# Designing a nanobody against a YCII-related protein

The target is a YCII-related domain-containing protein from Emcibacteraceae: MNRYEVAIYNEAVRQAYAEGKKHPNYDKAWGDLRYLEVEAESEEDALRIVEKHHPPRHGFIIGDIMLLKEFID

The starting nanobody, numbered sequentially along its chain: QVQLVESGGGVVQAGGSLRLSCAASGSTFRIIVMAWYRQAPGNVRRLVAAILTILGSTNYEDSVRGRFTISRDNAENTVSLQMNSLKPEDTAIYYCNVLLRNPARRGADESWGQGTQVTVSS

All structures and binding outcomes here come from computed predictions rather than measurements.

## CDR3 and CDR2 side chains

Problem: Round 1 changes the binder's R to F at position 101, in CDR3. How does it fare?

Solution: It ranks worse than its parent, the best design so far. R101 rests against target Y35 and forms a salt bridge with target D64. Losing that charge may matter, though the variant's placement is too uncertain to tell.

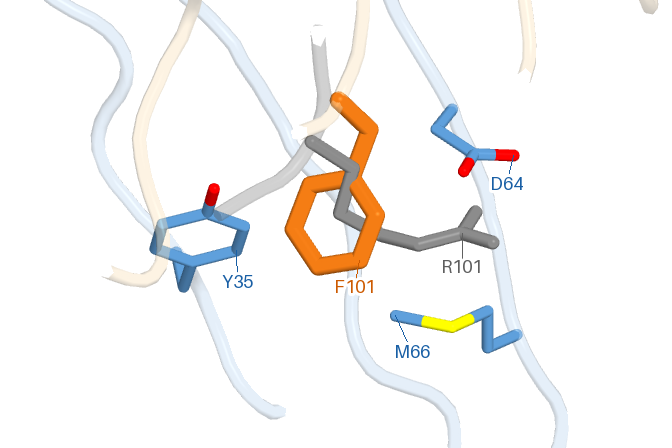
R to F at position 101 near target Y35, D64 and M66, with the old side chain gray, the new one orange and target residues blue. These views use one predicted model apiece and draw its polar contacts as dashes; the description keeps to bonds found in a majority of the models.

Problem: What follows from N to P at position 59, in CDR2?

Solution: The ranking is about level, and the parent stays. N59 only grazes target I61, so there may be little to lose. The variant has no reliable pose to inspect.

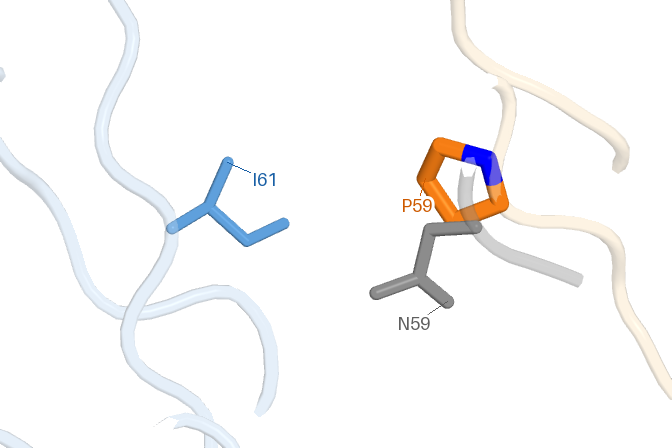
N to P at position 59, beside target I61.

Problem: How does G to L at position 107, in CDR3, compare?

Solution: This substitution ranks worse. The G107 backbone hydrogen-bonds to target Y35, perhaps in a shape that leucine cannot easily adopt. The variant's pose is too uncertain to confirm this.

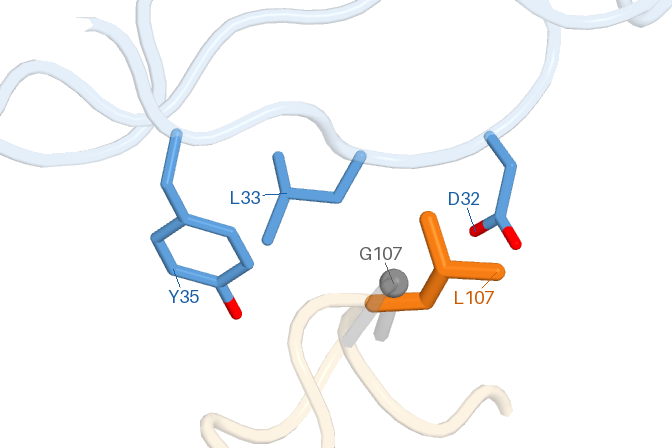
G to L at position 107, laid onto the parent's pose near target D32, L33 and Y35.

Problem: Round 4 tries L to W at position 55, in CDR2. What happens?

Solution: It ranks far better and becomes the parent. L55 lies against target I62, whereas W55 reaches target L47, on a helix. The broad ring probably covers this hydrophobic surface more fully. Binder T53 also gains a backbone hydrogen bond with target G63, while binder R101 loses its salt bridge to target D64.

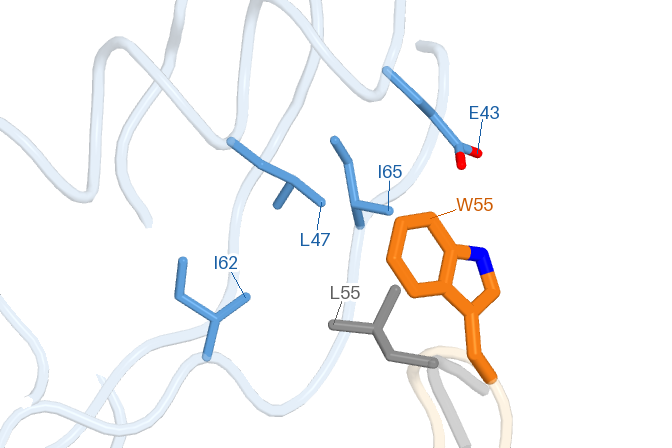
L to W at position 55, among target E43, L47, I62 and I65.

Problem: With W55 in place, what does L to V at position 52, in CDR2, do?

Solution: The design ranks better, so V52 is carried forward too. The contact moves from target I61 to G63, where the absence of a side chain may let compact valine sit close to the strand. Binder W55 gains a hydrogen bond to the target's I62 backbone and the R101 bridge to target D64 returns, although the T53 bond goes.

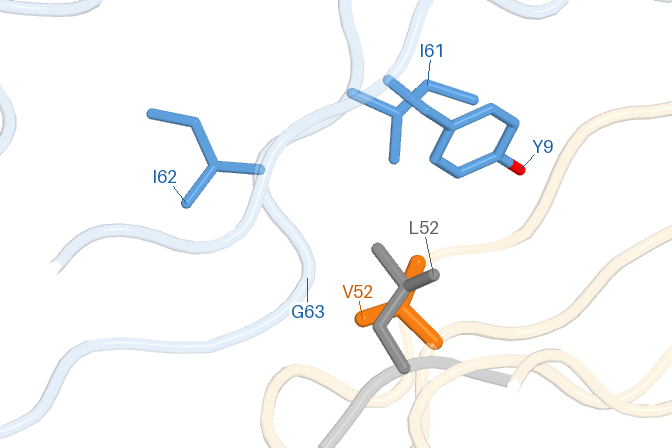
L to V at position 52, near target Y9, I61, I62 and G63.

## Along the CDR3 loop

Problem: Where does L to I at position 100 leave the design?

Solution: It ranks worse. L100 only brushes target L33 and Y35, and I100 makes no consistent contact. Neighboring P103 comes away from target Y35, so the effect may run through loop shape.

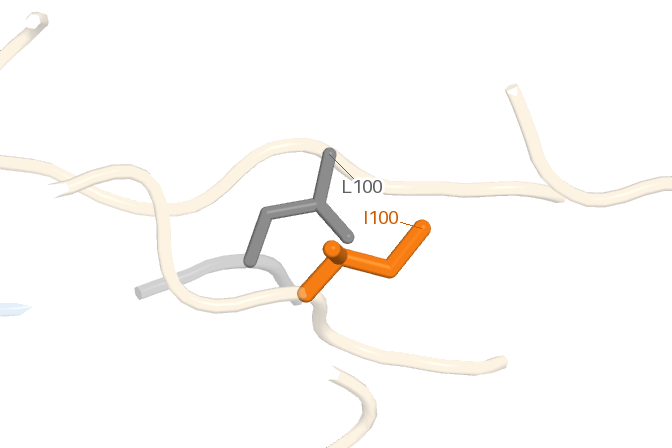
L to I at position 100, with no target residue close enough to show.

Problem: What is the effect of L to E at position 99?

Solution: The variant ranks worse than the parent. L99 touches target Y9 and L33. Glutamate keeps Y9 and forms a salt bridge with target R14, but leaves L33, while binder Y37 loses its hydrogen bond to R14. The new charge pair may merely displace an existing interaction.

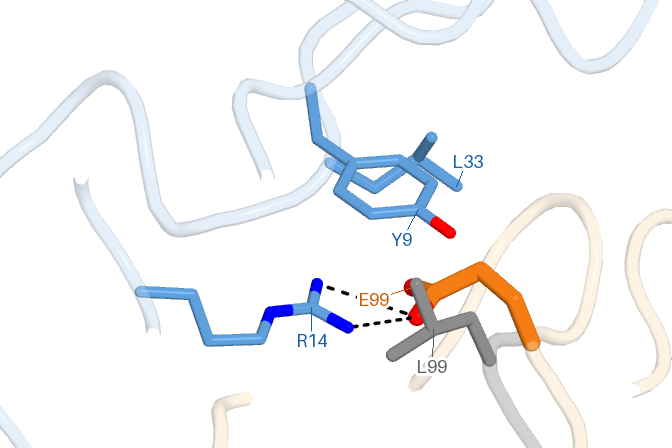
L to E at position 99, near target Y9, R14 and L33.

Problem: Round 8 puts in N to Y at position 102. How does it rank?

Solution: It ranks far worse. The N102 backbone hydrogen-bonds to target Y35, but Y102 has no lasting target contact, and binder P103 also leaves Y35. Asparagine may support a turn that bulky tyrosine disrupts.

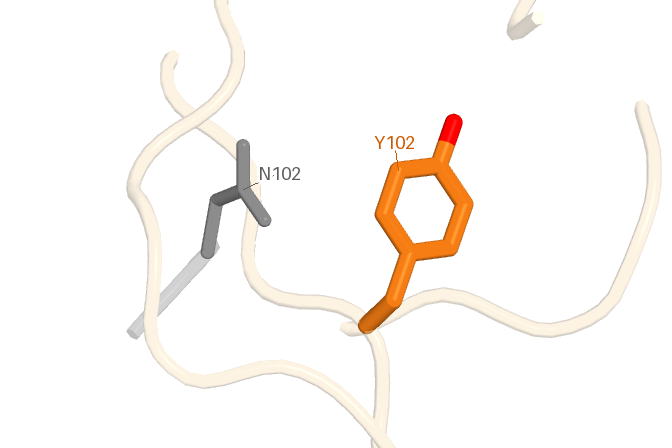
N to Y at position 102, with the parent laid onto the new pose and no target residue near enough to draw.

Problem: How does R to M at position 101 turn out?

Solution: Methionine ranks far worse. In this parent, R101 bridges to target E5 and D64 and rests on target Y35. M101 touches Y35 and D64 but cannot form salt bridges. Together with round 1, this suggests that nonpolar bulk cannot replace the positive charge.

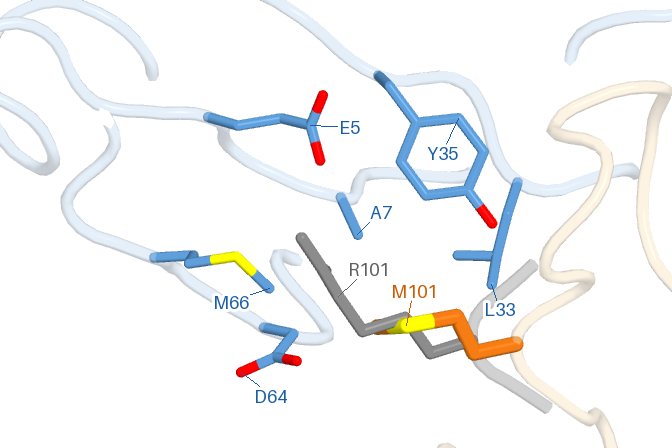
R to M at position 101, among target E5, A7, L33, Y35, D64 and M66.

Problem: What comes of P to F at position 103?

Solution: The result ranks worse. P103 sits against target Y35, whereas F103 meets target M66. That new hydrophobic contact apparently fails to make up for leaving Y35, or for losing proline's rigidity.

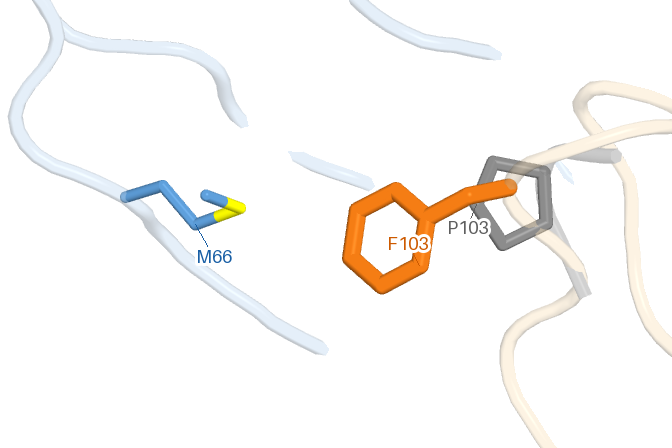
P to F at position 103 beside target M66, with the parent laid onto the new pose.

## Target strands and loops

Problem: Round 11 makes the substitution V to N at position 52. What results?

Solution: It ranks far worse. Valine's packing against target G63 gives way to hydrogen bonds with the target's I62 and G63 backbone, and binder W55 loses its own bond to I62. Burying an amide has a cost in lost water contacts, which these bonds may not repay.

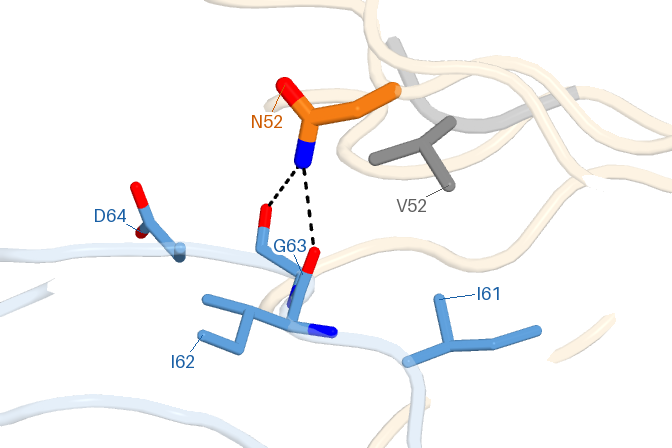
V to N at position 52, along target I61, I62, G63 and D64.

Problem: How does E to Q at position 110, in CDR3, perform?

Solution: Glutamine ranks worse. E110 forms a salt bridge with target R14 but also lies near negatively charged target D32. Q110 hydrogen-bonds to both. The bridge seems to be worth more than relief from that repulsion.

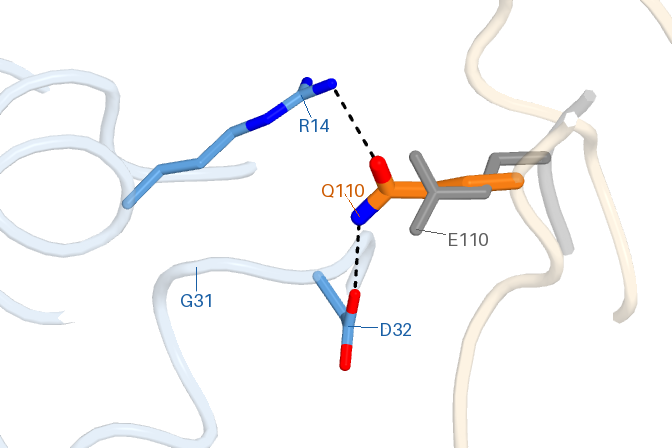
E to Q at position 110, near target R14, G31 and D32.

Problem: What about R to D at position 105, in CDR3?

Solution: The charge reversal ranks worse. R105 hydrogen-bonds to the backbone of target L33, while D105 finds no regular partner. Aspartate is shorter and cannot donate such a bond, which may explain the drop.

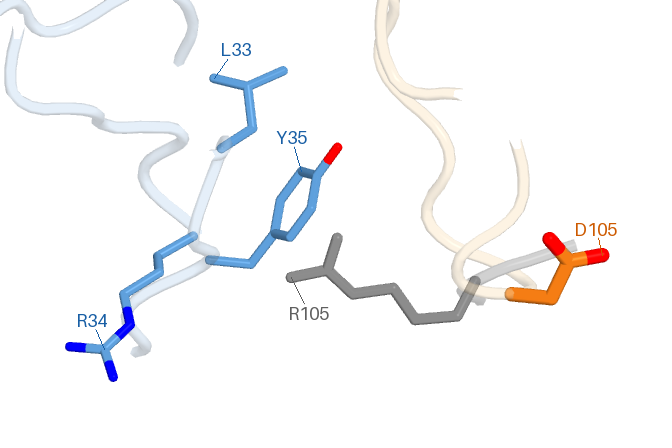
R to D at position 105, near target L33, R34 and Y35.

Problem: Round 14 tests W to V at position 55. Where does it land?

Solution: It ranks far worse. W55 now covers target L47 and I65 and hydrogen-bonds to the target's I62 backbone, whereas V55 holds no contact. As in round 4, size and reach appear to matter here.

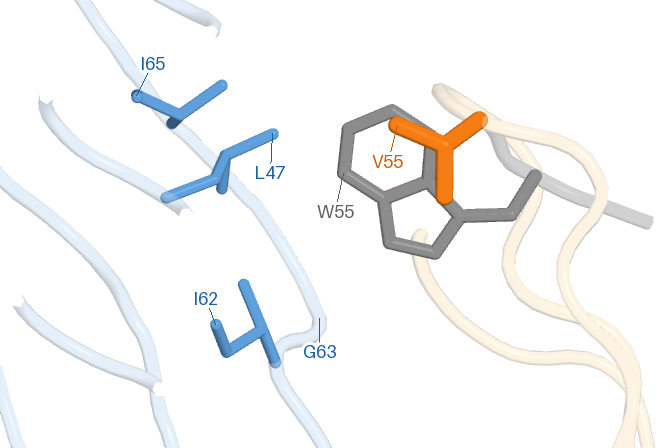
W to V at position 55, near target L47, I62, G63 and I65.

## The base of CDR3

Problem: What does L to R at position 99 bring?

Solution: The design ranks better and becomes the parent. Arginine leaves target L33 but keeps Y9, lies against R14 and hydrogen-bonds to the target's G31 backbone. Binder N97 loses its bond to R14. Reaching G31, which neither leucine nor glutamate does, may outweigh the like charge of R14.

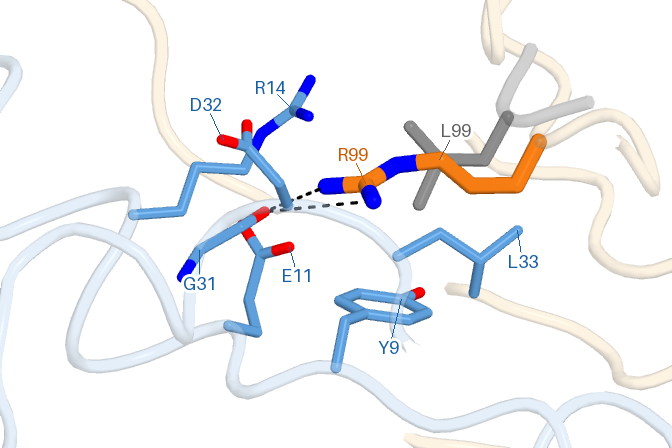
L to R at position 99, among target Y9, E11, R14, G31, D32 and L33.

Problem: With R99 in place, how does L to D at position 100 compare?

Solution: It ranks worse, and L100 stays. Leucine skims target L33 and Y35, and aspartate only Y35. However, binder R99 loses its bond to target G31, and binder N102 its bond to Y35. As with isoleucine, the loop's shape may be disturbed.

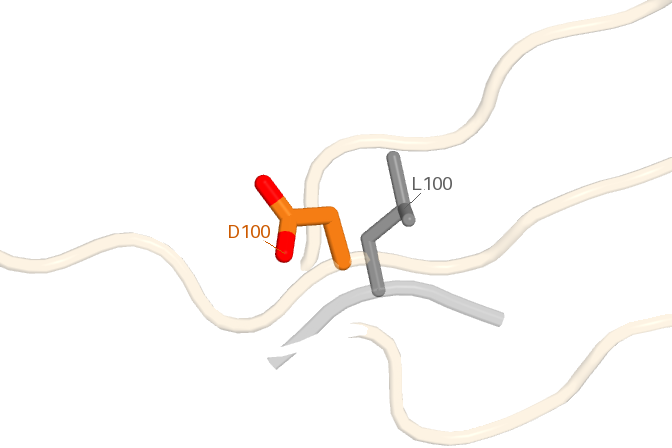
L to D at position 100, with no target residue within drawing range.

## What the target wants

The best design overall comes from round 15: QVQLVESGGGVVQAGGSLRLSCAASGSTFRIIVMAWYRQAPGNVRRLVAAIVTIWGSTNYEDSVRGRFTISRDNAENTVSLQMNSLKPEDTAIYYCNVRLRNPARRGADESWGQGTQVTVSS

It carries V52, W55 and R99, ranks far better than the start, and has a confidently predicted interface.

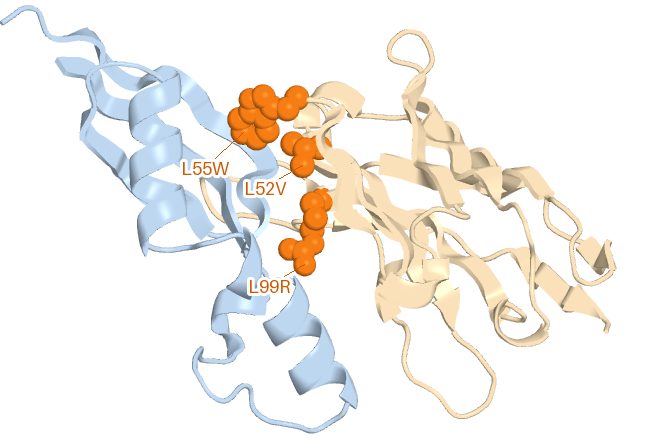
The whole final complex, with the target pale blue, the binder pale orange and side chains changed from the start as orange spheres.

In CDR2, the predictions favor a large aromatic at position 55, covering target L47, I62, D64 and I65, and a compact hydrophobic residue at 52, against target G63.

In CDR3, they favor arginine at 99, reaching target Y9 and the G31 backbone, a positive charge at 101 for target D64, and a negative charge at 110 for target R14. N102 and P103 hold the loop against target Y35. L100, R105 and G107 are also preferred to the replacements tried, although they make no clear target contact in the final model.

Binder I32 meets target L33, G63 and D64. In the framework, Y37 and L47 meet target E11, while V44 and R46 meet target E19. These positions go untested.

The predictions argue against shrinking position 55, putting asparagine at 52, removing the charge at 101 or 110, adding acids at 99, 100 or 105, and placing bulky residues at 102, 103 or 107. A new salt bridge or hydrogen bond does not by itself promise stronger predicted binding, especially when neighboring contacts are lost.